Side-chain changes in a nanobody against an Acinetobacter prophage-like protein

The starting design was a 118-residue nanobody, modelled against a Fels-1 Prophage Protein-like family protein from Acinetobacter. It sat mostly on loops of the target, using CDR2, CDR3 and part of its framework.

Target sequence, possibly one domain of the protein: MLSSAVIAKTSSSVYSPAKGVICDKYICADKKGVSKKLTAKYLGTYKANKAFSQGDFDKSAFTLSNGVFCDTKTKLCHVDRYFENGHRSKIDRTTTDRLFKNK

Starting nanobody: EVQLVESGGGLVQPGGSLTLSCAASGFTFSSYSMAWYRQAPGKKRELVAGISRRGGTDYMDSVKGRFTISRDNAKNSVYLQMNSLRAEDTAVYYCAAERSNSIYLAYWGQGTLVTVSS

Computed backbone of the complex, before any changes:
Amino acid sequence: MLSSAVIAKTSSSVYSPAKGVICDKYICADKKGVSKKLTAKYLGTYKANKAFSQGDFDKSAFTLSNGVFCDTKTKLCHVDRYFENGHRSKIDRTTTDRLFKNK
Amino acid sequence: EVQLVESGGGLVQPGGSLTLSCAASGFTFSSYSMAWYRQAPGKKRELVAGISRRGGTDYMDSVKGRFTISRDNAKNSVYLQMNSLRAEDTAVYYCAAERSNSIYLAYWGQGTLVTVSS
């Protein structure tokens, strides 16, 4: 007898709508960083305007809604933005490969 | 109503120190990562330091070893201790509350001016 599974909805969906592009619910980025143009293309102009109305930020390093931190200078993404005991968190290979590796 | 109120900015000589404070209200403070950003005129707003809900920290390279972020969840407050201040640290400093570790979901304070000049 099967019981109903409760699937907790994550607030941190990250996906790739095109080669070399990563999006979450709020922004899209490529190997050059967060992009208003890509955000408008894949998430719509309303979301792009809302996300980018908060000031002129450095878009070359960014944190996705799932906590993954990406830096276009190192070409690496890490599972967490924050350091623990002086150590950078481990590499998120999936996101790193999608943004920075040729396929 | 969410409020973030920065204080502690001012004029200081190079090599000096300041402590910035940010008092928060209107949300569950312990559920948020907190951060300090700064923006000089004509420049992009940049992350200075961040602190996670559990106390993990992140600093921009130019402030490492000089600035320390801390939080006190009992007082709903976040602090930035700024030592060995330099002219390039001159900026408006903003407190931010970030629920998903993303500035695009942040609550912002009004800013406090720090001027470092002889």

Numbering runs sequentially along each chain and follows no antibody scheme. On one side of the interface, binder S33, S52 and N101 gathered around target Y82, binder T57 paired its backbone with that of target F83, and binder D58 and E98 formed salt bridges with target R81. On the other, binder K44, R45, I103 and W108 surrounded target F57. Binder Y104 lay against target I27, A51 and F52, and binder L105 against target Y26.

All structures were computed rather than measured, as was each verdict on whether binding rose, fell or held. Every trial was built on the best design so far, the current lead, and compared with it.

Trial 1 made Y104F, and the predicted effect was neutral. Phenylalanine kept the packing against target I27 and A51, but the contact with F52 and a backbone hydrogen bond to Q54 disappeared. The tyrosine hydroxyl appeared dispensable, and the starting design remained the current lead.

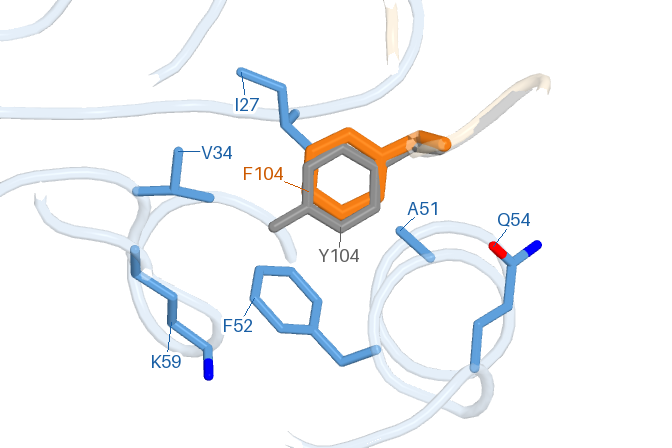
Y104F, with the old side chain in gray, the new one in orange, and target residues including I27, A51, F52 and Q54 in blue. Here and below, any dashes link polar atoms that lie close in one sampled model; some don't hold up in repeat predictions, and the text doesn't count them.

Trial 2, I103S/Y104F, also had a neutral predicted effect. Serine still touched target F57, while binder F104 met target I27, V34, A51 and F52, and binder N101 gained a backbone hydrogen bond to target R81. In this pairing at least, position 103 did not seem to need a large hydrophobic group.

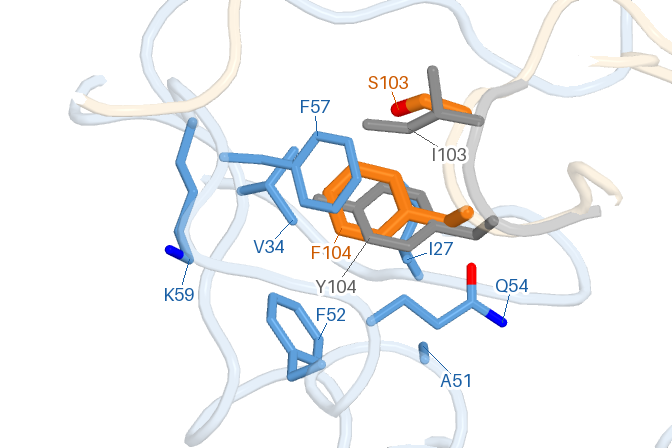
I103S/Y104F beside target I27, V34, A51, F52 and F57.

In trial 3, S100R left predicted binding essentially unchanged. Arginine rested against target S65 as serine had, finding no new partner for its charge. Elsewhere, binder K44 came close to the similarly charged target K59.

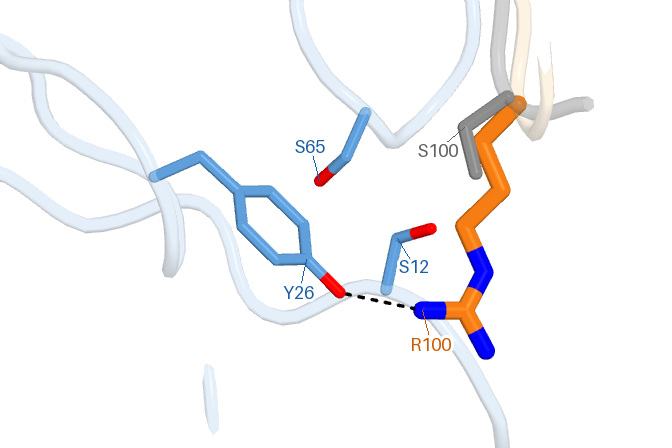
S100R with target S12, Y26 and S65.

Trial 4 introduced S52N in CDR2, with no appreciable predicted effect. Both small polar side chains lay against target Y82, so the amide apparently offered nothing extra.

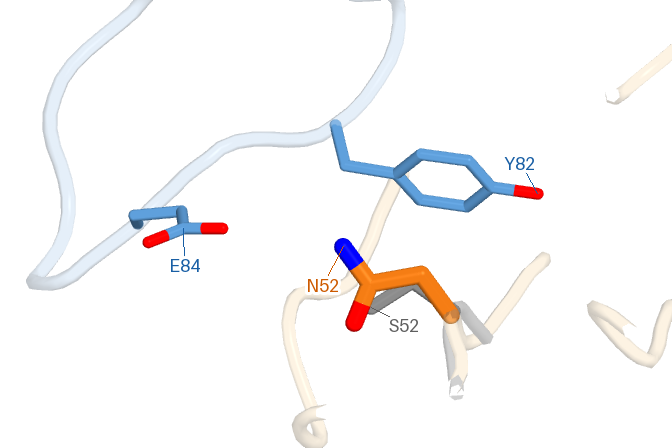
S52N near target Y82 and E84.

For I51Q, in trial 5, the prediction was again neutral. Isoleucine and glutamine each only grazed target Y82, which probably explains why exchanging a hydrophobic side chain for a polar one mattered so little.

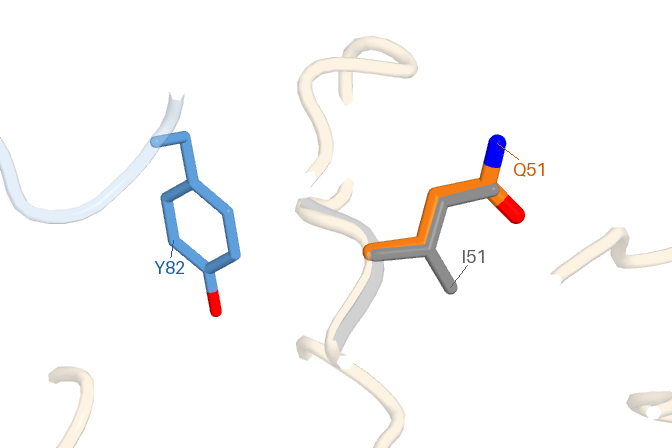
I51Q and target Y82.

Trial 6 combined G50F/L105F, and the predicted effect was negative. Binder G50 had been at the edge of contact with target R81 and Y82, and binder L105 had leaned on target Y26. The variant could not be placed reliably, so its contacts were unknown. A ring in place of glycine may have crowded the interface, but the two changes were not separated.

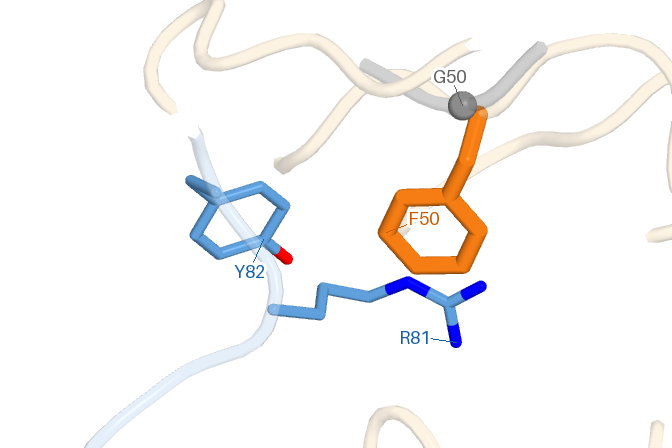
G50F facing target R81 and Y82.

Trial 7, G50W/S102Y, had a strongly negative predicted effect. Beforehand, binder S102 had only brushed target T63, as the glycine had target R81 and Y82. Again no trustworthy arrangement of the complex emerged. Too much bulk at position 50 was a plausible cause, though the new tyrosine could have contributed. The starting design was still the current lead.

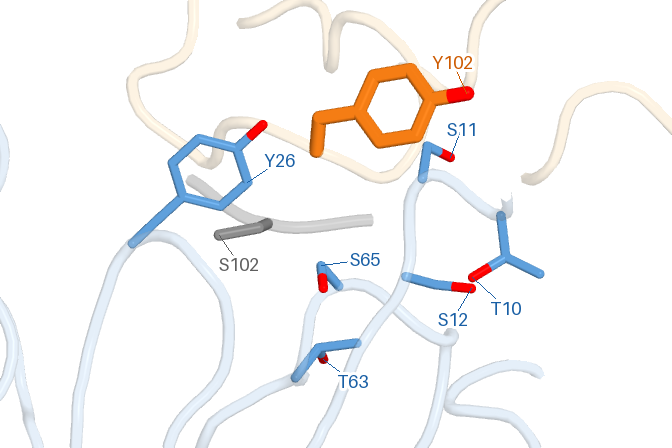
S102Y, with the variant laid onto the earlier design's pose, near target Y26, T63 and S65.

Trial 8 made G56P, and the predicted effect was positive. Glycine had only skimmed target Y82, F83 and E84, whereas proline settled against the Y82 ring. Proline also restricts the backbone, so it may have steadied CDR2 beside the hydrogen bond made by binder T57. Elsewhere, binder K44 gained a salt bridge with target D56 while nearing the like charge of target K59, and binder L47 lost contact with target R81. The G56P design became the current lead.

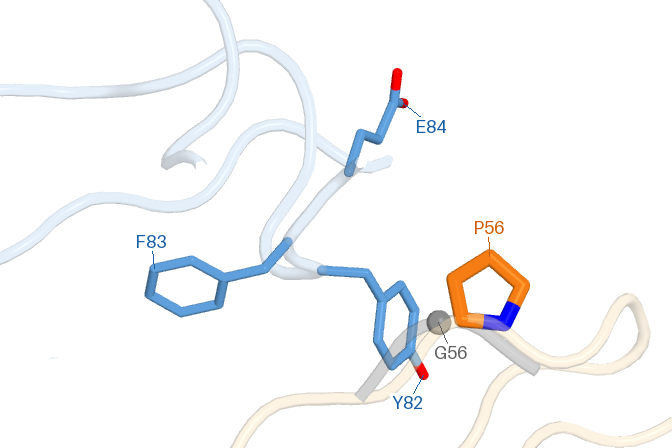
G56P alongside target Y82, F83 and E84.

In trial 9, the predicted effect of P56I was negative. Isoleucine touched target Y82 and E84, and binder Y37 and L47 picked up contacts with target F57 and R81, respectively. However, binder R45 lost a backbone hydrogen bond with target D58. More packing did not make a better design, which suggests that proline's backbone constraint mattered more than hydrophobic surface. Proline was kept.

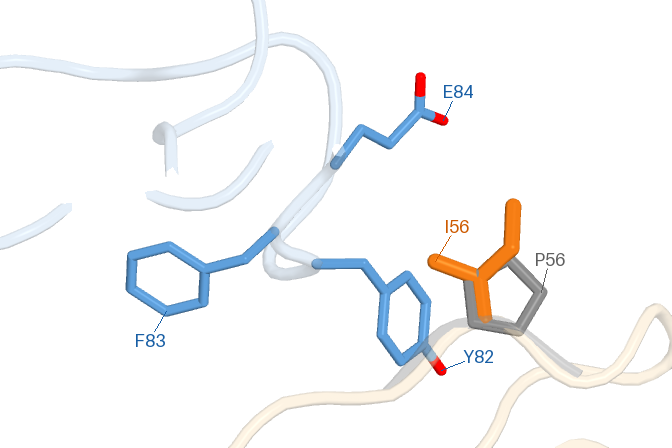
P56I alongside target Y82, F83 and E84.

Trial 10 paired Y104N/L105W, with a negative predicted effect. Asparagine retained target I27 and A51 but traded V34 for F57, while tryptophan stayed on target Y26 and reached K50. The salt bridge from binder K44 to target D56 vanished, as did the packing of binder P56 on target Y82. Those distant losses suggest a shifted fit, for which neither change alone could be blamed.

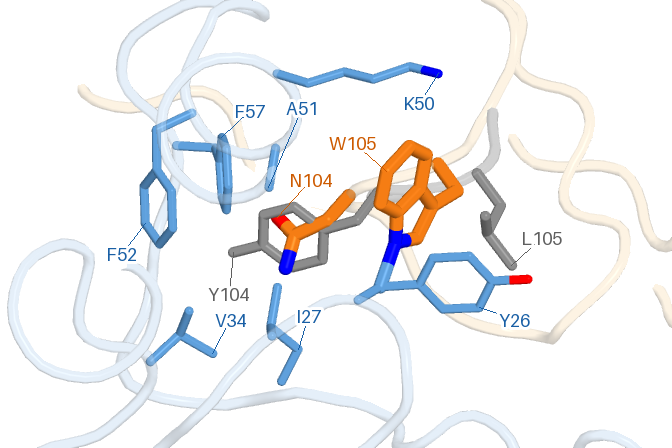
Y104N/L105W among target Y26, I27, V34, K50, A51 and F57.

T57W followed in trial 11, and its predicted effect was strongly negative. Threonine had made a main-chain hydrogen bond with target F83, and the variant gave no dependable model of the complex. Such a bond uses no side-chain atoms, but a bulky indole could still have kept the two backbones from lining up.

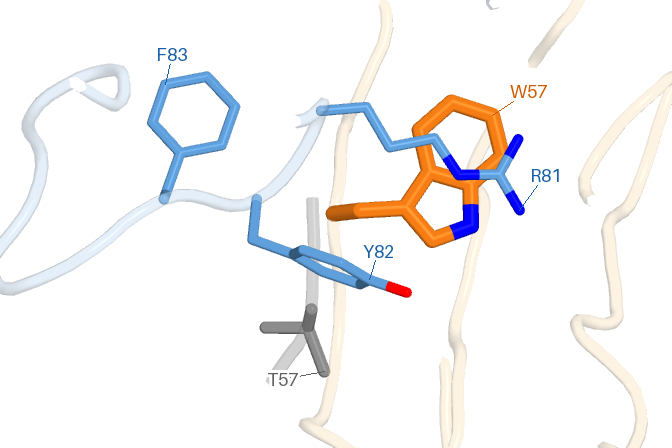
T57W with target R81, Y82 and F83.

Trial 12, S100Q, was neutral in the prediction. Serine's packing against target S65 gave way to glancing contact with target Y26, L64 and S65. Together with S100R, this suggested that little depended on this side chain. The G56P design stayed the current lead.

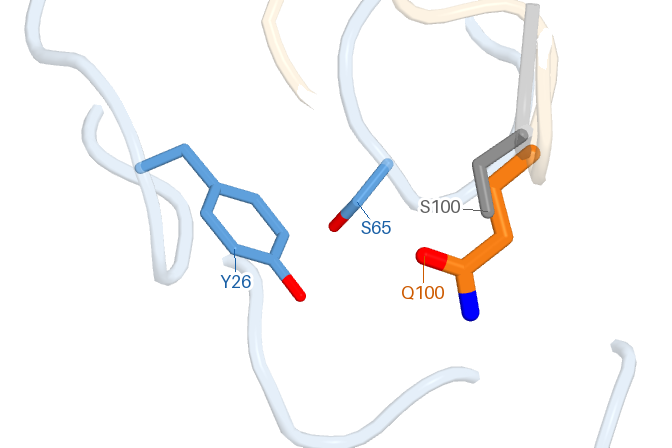
S100Q near target Y26 and S65.

Trial 13 combined D58M/L105D, and the predicted effect was strongly positive. At binder position 58, methionine gave up the salt bridge with target R81 but kept the packing against R81, Y82 and F83. Its flexible, nonpolar chain may suit that largely aromatic patch better than a carboxylate, which is costly to strip of water. At binder position 105, aspartate preserved leucine's contact with target Y26 and added a hydrogen bond to it. Binder S102 and Y104 also closed onto Y26, while binder N101 lost its packing on target T63. Either change, or both, could account for the gain. They joined G56P in the current lead.

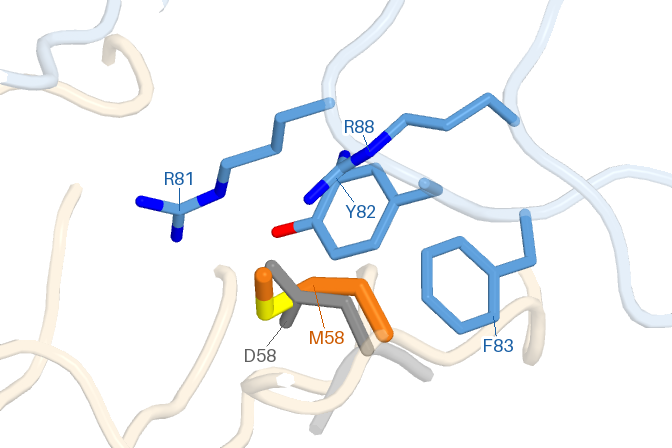
D58M with target R81, Y82, F83 and R88.

Trial 14 made G50R, which had a strongly negative predicted effect. Where glycine had scarcely reached target Y82, arginine pressed against R81 and Y82 and put its positive charge beside that of R81. New hydrogen bonds from binder N101 to target S65 and R81 did not compensate. Repulsion probably contributed, but lack of room is the explanation that would also fit the phenylalanine and tryptophan variants. Glycine stayed.

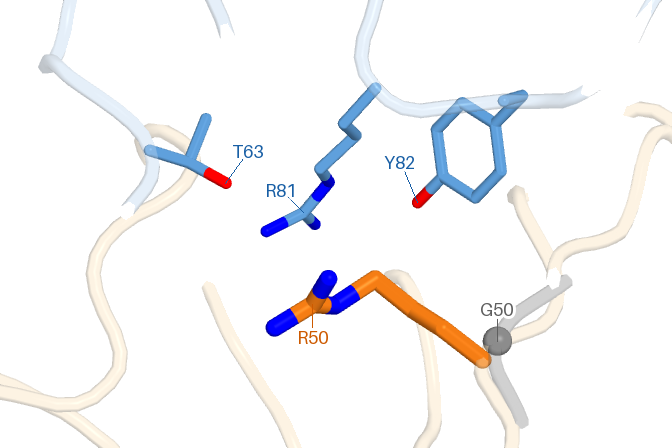
G50R facing target T63, R81 and Y82.

In trial 15, I51L had a neutral predicted effect. Leucine, like isoleucine and glutamine, made only marginal contact with target Y82. Binder S33 lost its hydrogen bond to that tyrosine without evident cost, and the current lead was unchanged.

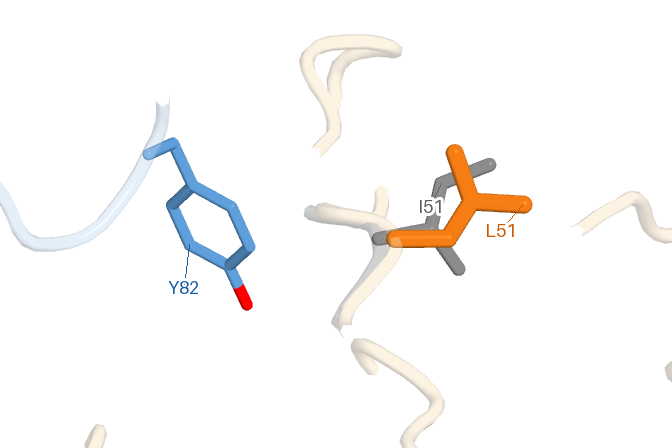
I51L and target Y82.

Trial 16 introduced E98L, and predicted binding stayed about the same. The salt bridge with target R81 was lost, and leucine found no stable partner. Binder N101 gained a hydrogen bond to the backbone of target S65, and binder Y104 gained contact with target F52. Either these offset the loss or the salt bridge had contributed little. The change was not carried forward.

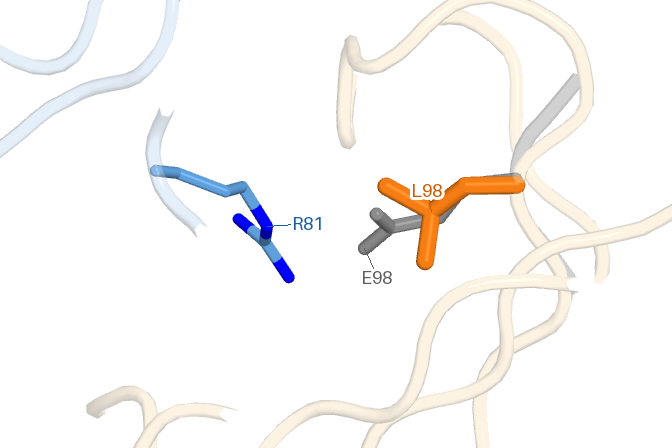
E98L and target R81.

The best design overall was G56P/D58M/L105D, from trial 13. Its predicted binding was far better than that of the starting design, and its interface was modelled with confidence.

Final nanobody: EVQLVESGGGLVQPGGSLTLSCAASGFTFSSYSMAWYRQAPGKKRELVAGISRRGPTMYMDSVKGRFTISRDNAKNSVYLQMNSLRAEDTAVYYCAAERSNSIYDAYWGQGTLVTVSS

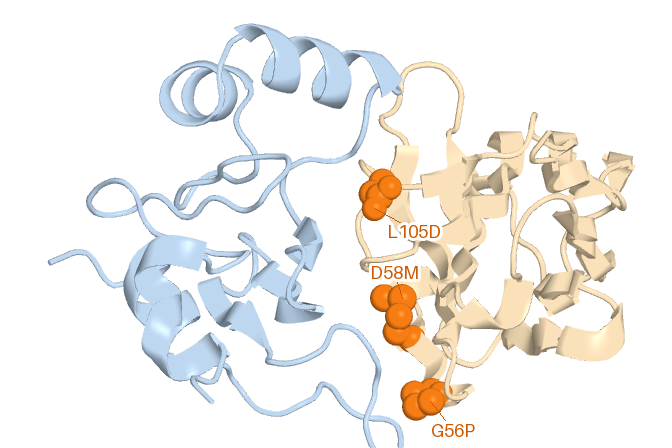
The whole final complex, with the target in pale blue, the binder in pale orange and the side chains changed by G56P/D58M/L105D as orange spheres.

Against this target, the predictions favored a binder that covered three patches. At the target loop of R81, Y82 and F83, they favored a rigid proline at binder position 56, threonine at 57 with its backbone hydrogen bond intact, and glycine at 50. Nonpolar methionine at 58 was favored there jointly with aspartate at 105, which hydrogen-bonded to the second patch, around target Y26. An aromatic ring at binder position 104 extended that patch over target I27 and A51. The third patch, target D56 to D58, was held by framework residues K44, R45 and W108, which were never varied, along with I103 of CDR3.

Binder positions 51, 52, 98, 100 and 103 tolerated the substitutions tried without predicted gain, and neither salt bridge to target R81 appeared essential. The predictions argued against large side chains at position 50, especially a positive one beside target R81, and against tryptophan at 57 or replacing the proline at 56 with isoleucine. Aromatic residues at 102 and 105 and asparagine at 104 also called for caution, although they appeared only in paired changes.